# A nanobody against a Ruminococcus SMI1/KNR4 family protein

This site on an SMI1/KNR4 family protein from Ruminococcus poses a mixed chemical problem. Hydrophobic strand residues need covering, while a neighbouring glycine-rich loop offers mostly backbone, and polar side chains line the edges. Our binder is a nanobody, numbered sequentially along its chain rather than by an antibody scheme. All structures and outcomes here are computed, not measured.

Target: MNKVIELIQQRSYGAYRLCPPLEEPQLSQAMTMLPNDLLEILKVSNGILELMTHPKANDGKPFVIGSILYPFDEIVSQTKVFNELYAVEGIVFAGNGAGGYFVIRPDGNIYLYEYVGEEGEYYAEDIIGYISKHYG

Starting nanobody: DVQLVESGGGLVQPGGSLRLSCAASESIARFDAVAWYRQGPGEQRELVAVINSGDETLYADSVKGRFTISRDNAKNMVYLLMSNLRPEDTAVYYCNRYNKNPWGQGTQVTVSS

Predicted starting complex, target first:
């Protein structure tokens, strides 16, 4: 079991949904583009959804409210947008739910970019740290 | 932080309609979800409706069939169309990116004959 997925399961108590694994032809592209930690997650689940439930809404059934981790096609498109807006090298793998980006930079660390024209802030050293801090 | 500003509240008779507006300072196309909440006098803030990035919607049981949440990404607006209003709908209404700080000041809706 992937350590990130195990951590999400422990903390979310079923407030998440796994997606089908990343497969060809996108898998080959991801292998050339992504850091290994992120790639290994996508090989198990191509993106991870955040869910909510409410006893007095939707008959208590889960409802998708966001992404804990983007699927590969979203990583590609959001990274392109991020690079254009911030002129910073990095891979966008998640958002903060409000237009901010969680970014893996070439140093391997994770930074949060909330506002165009501002520098990113160090957030965590890896994806485990991101999950622990943002969803803890 | 992204600012969400509510407007469109007012005094309305039972059975009436209002449309609330939620203006964002940033592009809402990048938001995962936006929700309307309300807080009546002496009550806890409660969920009213949610719209996600795929335009799927969810409604609290108390408003389902009477309220409609929608969004316009080009205008950076989220709306709540309230129909067949009842006195128990009287509250300050807030829009928020699904229960995240900070909260706006809200917009007052008063349903009274």
């Amino acid at each position: 079991m992937n350590k990130v997925i195990e951590l999400i399961q422990q903390r979310s108590y079923g407030a998440y949904r796994l997606c089908p694994p990343l497969e060809e032809p996108q898998l080959s592209q991801a292998m050339t583009m992504l850091p290994n930690d992120l790639l290994e997650i996508l090989k198990v689940s191509n993106g991870i959804l955040e869910l909510m439930t409410h006893p007095k809404a939707n008959d208590g059934k889960p409802f998708v409210i966001g992404s804990i981790l983007y699927p590969f096609d979203e990583i590609v498109s959001q990274t392109k947008v991020f690079n254009e807006l911030y002129a910073v090298e990095g891979i966008v793998f998640a958002g903060n739910g409000a237009g901010g980006y969680f970014v893996i930079r070439p140093d391997g660390n994770i930074y949060l970019y909330e506002y165009v024209g501002e520098e990113g802030e160090y957030y965590a050293e890896d994806i485990i740290g991101y999950i622990s801090k943002h969803y803890g | 932080d992204v600012q969400l500003v509510e407007s469109g509240g007012g005094l309305v008779q039972p059975g009436g309609s209002l449309r609330l507006s939620c203006a964002a300072s940033e592009s809402i196309a990048r938001f995962d979800a936006v929700a309307w909440y309300r807080q009546g006098p002496g009550e806890q803030r409660e969920l009213v409706a949610v719209i996600n990035s795929g335009d799927e919607t969810l409604y609290a049981d108390s408003v389902k069939g009477r309220f409609t949440i929608s969004r316009d990404n080009a205008k950076n607006m989220v709306y709540l169309l309230m129909s067949n209003l009842r006195p128990e709908d009287t509250a300050v209404y807030y829009c928020n990116r699904y229960n995240k700080n900070p909260w706006g000041q809200g917009t007052q809706v008063t349903v009274s004959s």

Each design is compared with the baseline, the best design so far. Mutations always refer to the nanobody.

## The CDRs across the strands and glycine-rich loop

The first design combines Phe31Ile, Leu58Thr and Tyr98Glu. The original residues pack, respectively, against the target's Ala98; its Ala57, Asn58 and Phe63; and its Met52 and Ile65. Should the binder carry all three mutations, its predicted affinity falls sharply. No reliable pose emerges. Three packing groups become smaller or more polar, which probably costs hydrophobic contact, but their effects cannot be separated.

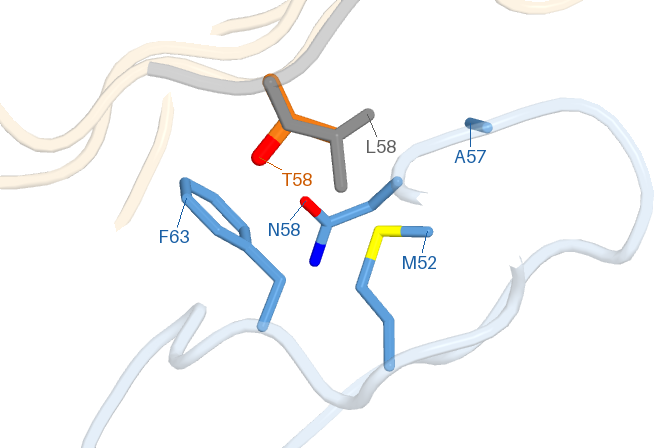
Leu58Thr laid onto the baseline pose near target Met52, Ala57, Asn58 and Phe63, with the old side chain gray, the new one orange and target residues blue. The close-ups each come from a single predicted structure, whose polar contacts are dashed; only those that persist from model to model count as bonds in the text.

Ala33Glu replaces a CDR1 methyl group that rests on the target's Ile65. Relative to the baseline, the modelled interaction is weaker, and its geometry is uncertain. A longer, charged side chain presumably fits poorly against isoleucine, which cannot replace the water a carboxylate gives up.

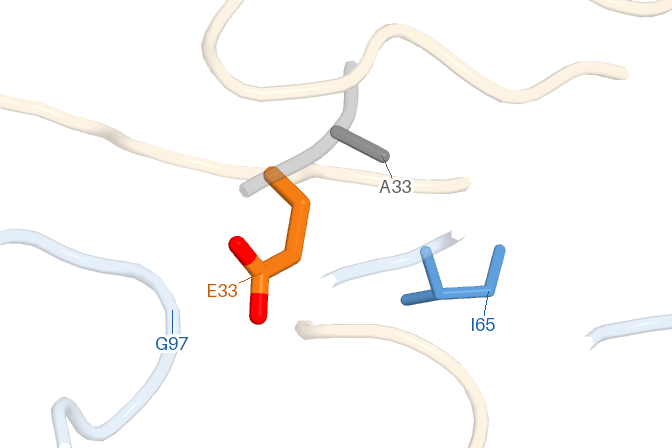
Ala33Glu beside target Ile65 and Gly97.

Next come Arg30Gln, Val50Ile and Tyr59Asp. Arg30 packs against and hydrogen-bonds to the target's Gly99 and Tyr101, Val50 meets its Phe63, and Tyr59 grazes its Ala57 and Asn58. The predicted result is a loss of binding. Gln30 holds Gly99 but loses Tyr101, Ile50 stays on Phe63, and Asp59 only brushes Ala57. The pose shifts: the nanobody's N-terminal hydrogen bonds move from target Tyr115 to Glu114, its Glu26 picks up Tyr115, and its Asp32 leaves Gly66. Losing arginine's reach may matter, though this combination cannot establish that.

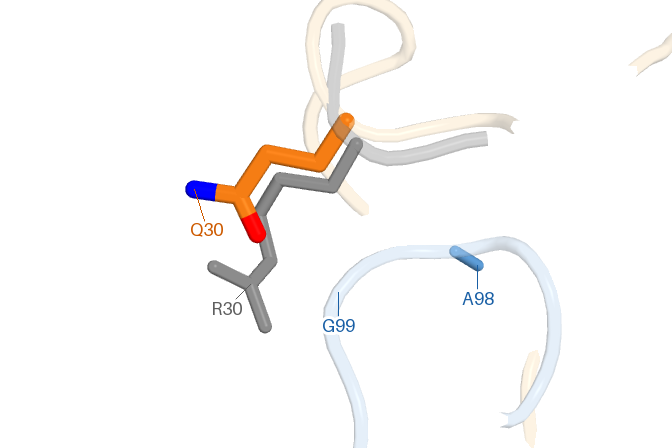
Arg30Gln near target Ala98 and Gly99, with the old binder laid onto the new pose.

Another design joins Asp32Phe, Leu58Lys and Arg97Asn. Asp32 lies against the target's Gly66 and Gly97, Leu58 against its Ala57, Asn58 and Phe63, and Arg97 against its Ala98. Together, the mutations push predicted binding steeply downward, leaving no trustworthy pose. A ring crowding the glycines or a charge beside Phe63 could each contribute.

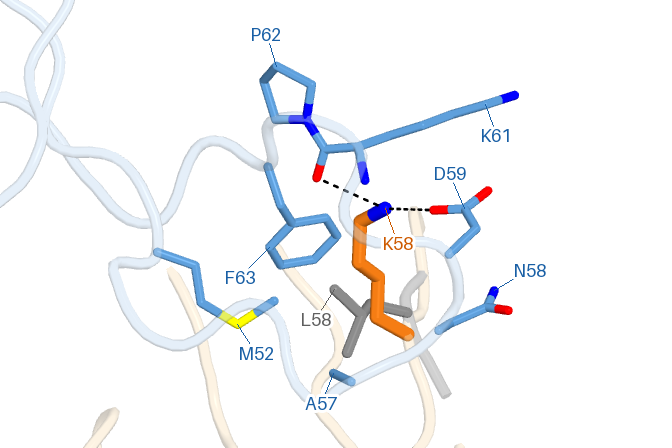
Leu58Lys among target residues including Ala57, Asn58, Lys61 and Phe63.

Asp32Asn alone removes the charge from the side chain lying on target Gly66 and Gly97. Modelled engagement of the target wanes. Asn32 keeps both contacts, although the backbone hydrogen bond from binder Val2 to target Tyr115 disappears. Since the shape barely changes, the carboxylate itself seems useful, but the contacts do not show why.

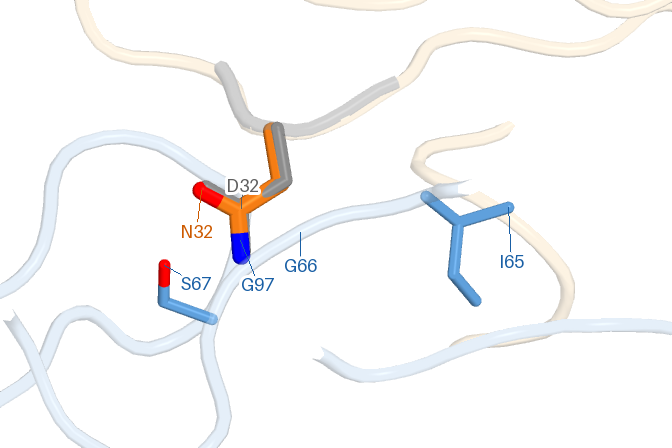
Asp32Asn with target Ile65, Gly66, Ser67 and Gly97.

Arg30Ser, Asp32Asn and Ala33Val together alter CDR1 where it meets target Gly99 and Tyr101, Gly66 and Gly97, and Ile65, respectively. The computed result is a major setback, with no dependable pose. Because Asp32Asn alone costs less, shortening residue 30 or enlarging residue 33 probably adds to the penalty.

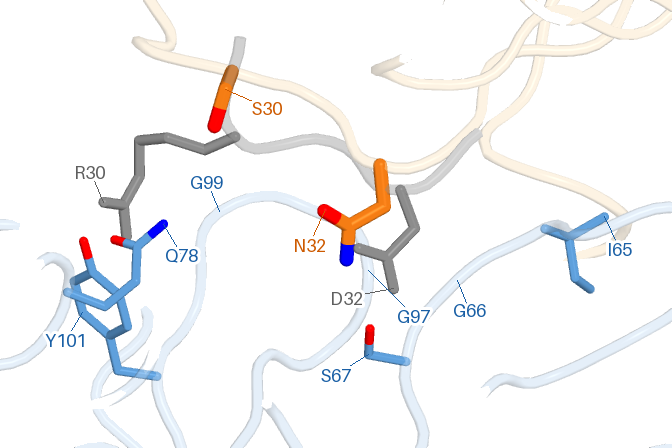
Arg30Ser and Asp32Asn laid onto the baseline pose near target Gly66, Gly97, Gly99 and Tyr101.

## CDR2 around the target's Phe63

Glu56Arg reverses the charge of a residue that packs on target Phe63. With this mutation, predicted affinity falls, and the complex cannot be placed with confidence. Arginine can pack on aromatic rings, so the original contact does not explain the loss; charge or extra length may be responsible.

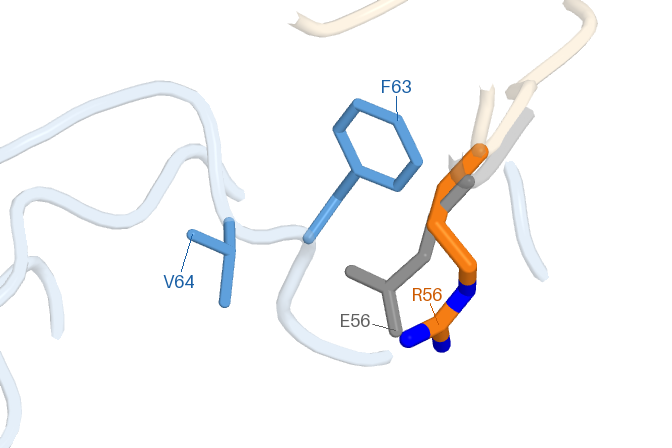
Glu56Arg beside target Phe63 and Val64.

Thr57Val swaps a hydroxyl for a methyl on a residue that only skims target Phe63. Against the baseline, the modelled interaction is neither stronger nor weaker. Val57 remains peripheral, probably too exposed for added hydrophobicity to pay. Binder Val2 again loses its bond to target Tyr115, suggesting that this bond matters little.

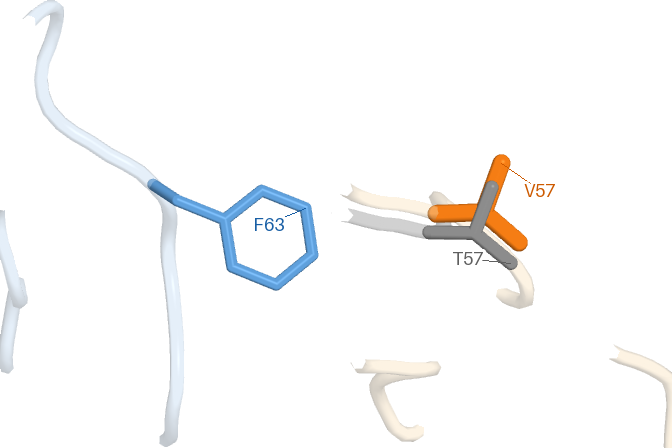
Thr57Val near target Phe63.

Asp32Ser, Glu56His and Lys100Ser remove three charges: one against the target's Gly66 and Gly97, one on its Phe63, and one just reaching its Asn96. The prediction is a large loss, without a credible pose. Positions 32 and 56 have each been sensitive alone, making them plausible contributors.

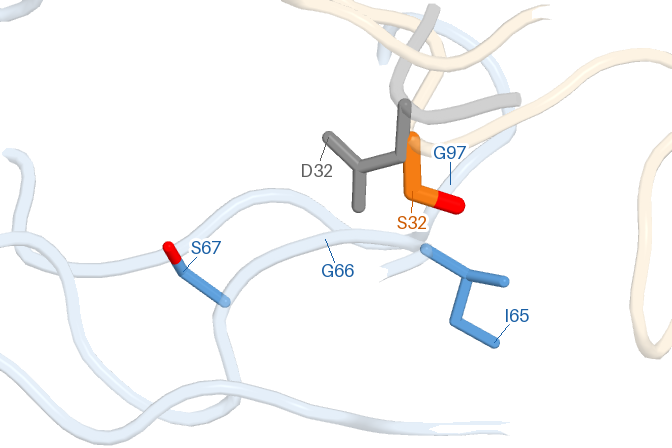
Asp32Ser with target Ile65, Gly66, Ser67 and Gly97.

Thr57Ser trims a methyl from the threonine at the edge of target Phe63. Predicted binding essentially goes nowhere. Serine makes the same glancing contact, so, as with valine, this position appears to contribute little.

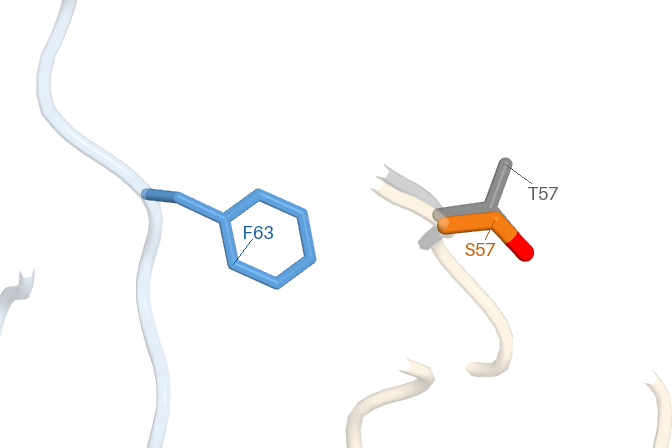
Thr57Ser near target Phe63.

## Contacts with the target backbone

Arg30Val, Phe31Asp and Asn52Leu come together. Arg30 engages the target's Gly99 and Tyr101, Phe31 covers its Ala98, and Asn52 packs on its Phe63 while hydrogen-bonding to its Val64 backbone. Computed engagement drops greatly, and no pose is convincing. Valine and leucine side chains cannot form hydrogen bonds, and aspartate is a poor cover for alanine; any of these could be responsible.

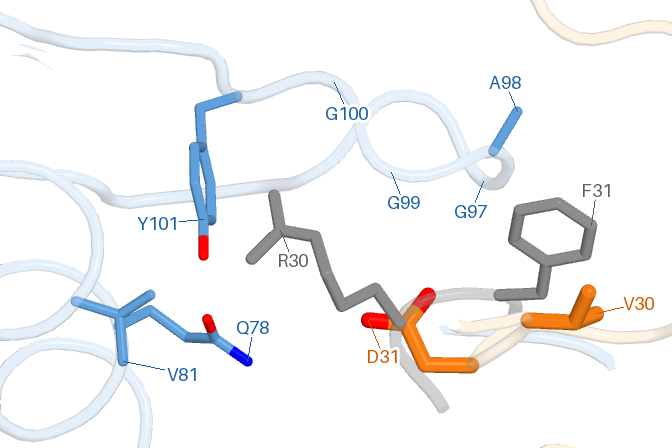
Arg30Val and Phe31Asp laid onto the baseline pose near target Gly97, Ala98, Gly99 and Tyr101.

Asp32Tyr puts an aromatic ring where aspartate meets target Gly66 and Gly97. This amounts to a severe predicted setback, with the pose unresolved. Taken with the milder loss from asparagine, it suggests a tight space that prefers both aspartate's size and its charge.

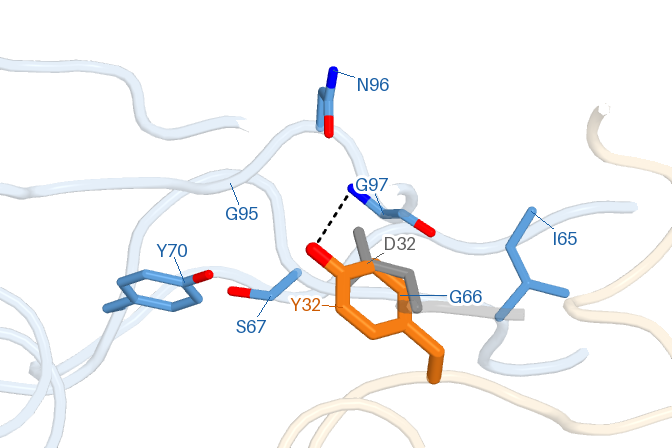
Asp32Tyr among target residues including Gly66, Tyr70, Asn96 and Gly97.

## The helical edge

Ser53Arg changes a CDR2 residue with no persistent target contact. Should the binder carry it, affinity is expected to rise. Arg53 forms a salt bridge with the target's helical Glu74, while the bond from binder Val2 to target Tyr115 drops out. The long, positive side chain apparently reaches a partner that serine could not. This design becomes the baseline.

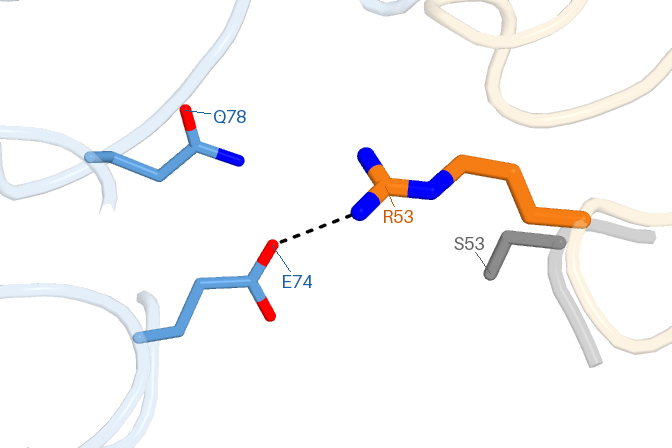
Ser53Arg with target Glu74 and Gln78.

On that background, Ala29Leu enlarges a CDR1 residue that also lacks a steady partner. The modelled interaction is stronger than the baseline's. The Leu29 backbone hydrogen-bonds to target Gln78. Elsewhere, binder Phe31 gains packing on target Gly99, and binder Arg97 and Lys100 bond to the backbones of target Ala98 and Asn96, respectively. Leucine's side chain makes no evident target contact, so it may act by settling the loop. It is carried forward with Arg53.

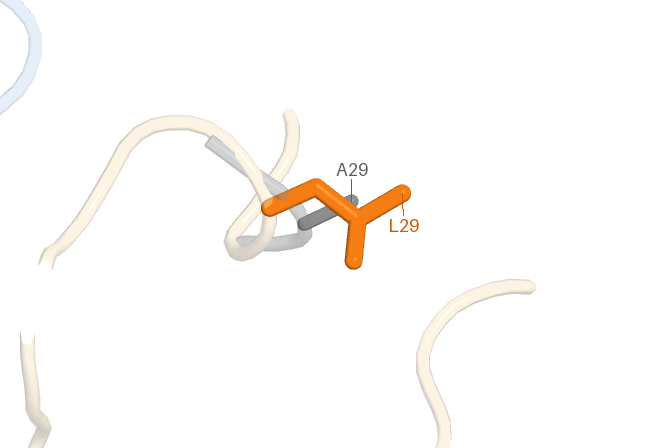
Ala29Leu with the old binder laid onto the new pose and no target residue close enough to draw.

## The Met52, Phe63 and Ile65 surface

Val50Ile, Tyr59Leu and Tyr98Trp are then added together. Val50 touches the target's Phe63, Tyr59 skirts its Ala57 and Asn58, and Tyr98 covers its Met52 and Ile65. The binding prediction is a gain. Ile50 now spans Met52, Phe63 and Ile65, Trp98 retains tyrosine's partners, and Leu59 stays marginal; binder Lys100 loses its bond to target Asn96. Fuller hydrophobic packing is a likely explanation, but no mutation earns individual credit, and Val50Ile also appeared in an earlier, weaker combination. All three are kept.

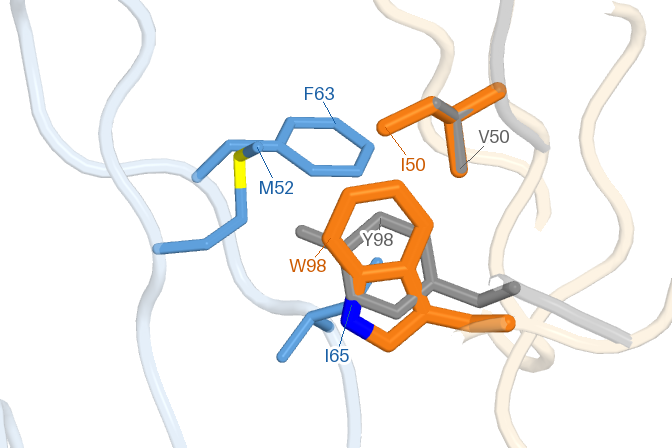
Val50Ile and Tyr98Trp against target Met52, Phe63 and Ile65.

## What this target wants

The best design carries Ala29Leu, Val50Ile, Ser53Arg, Tyr59Leu and Tyr98Trp. It is predicted to bind far better than the start, with a confidently modelled interface.

Final nanobody: DVQLVESGGGLVQPGGSLRLSCAASESILRFDAVAWYRQGPGEQRELVAIINRGDETLLADSVKGRFTISRDNAKNMVYLLMSNLRPEDTAVYYCNRWNKNPWGQGTQVTVSS

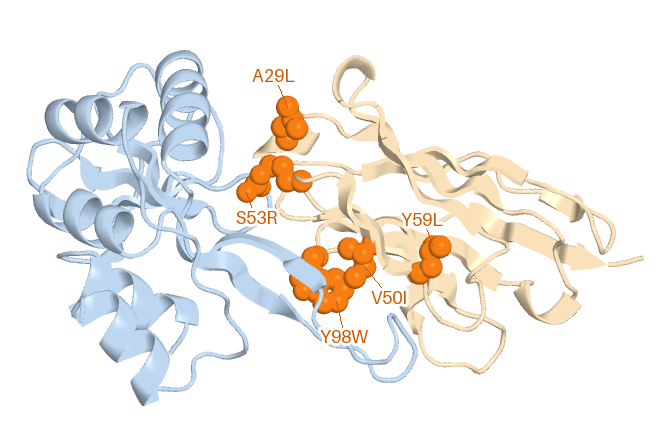
The final complex, with the target pale blue, the binder pale orange and side chains that differ from the start as orange spheres.

The predictions favor hydrophobic cover over the target's Met52, Phe63 and Ile65, supplied by binder Ile50, Trp98 and Leu58, with a small Ala33 alongside. Along the glycine-rich loop they favor aspartate at binder position 32. The best design also retains Arg30, Phe31 and Arg97 there, and Asn52 against the target's Val64 backbone, although these were only changed in combinations. At the helical edge, the models prefer Arg53 to reach target Glu74, and Leu29, perhaps to shape CDR1.

Binder position 57 tolerates serine or valine. The predictions argue against a ring or neutral amide at 32, glutamate at 33, arginine in place of Glu56, and stripping several established packing or hydrogen-bonding groups at once.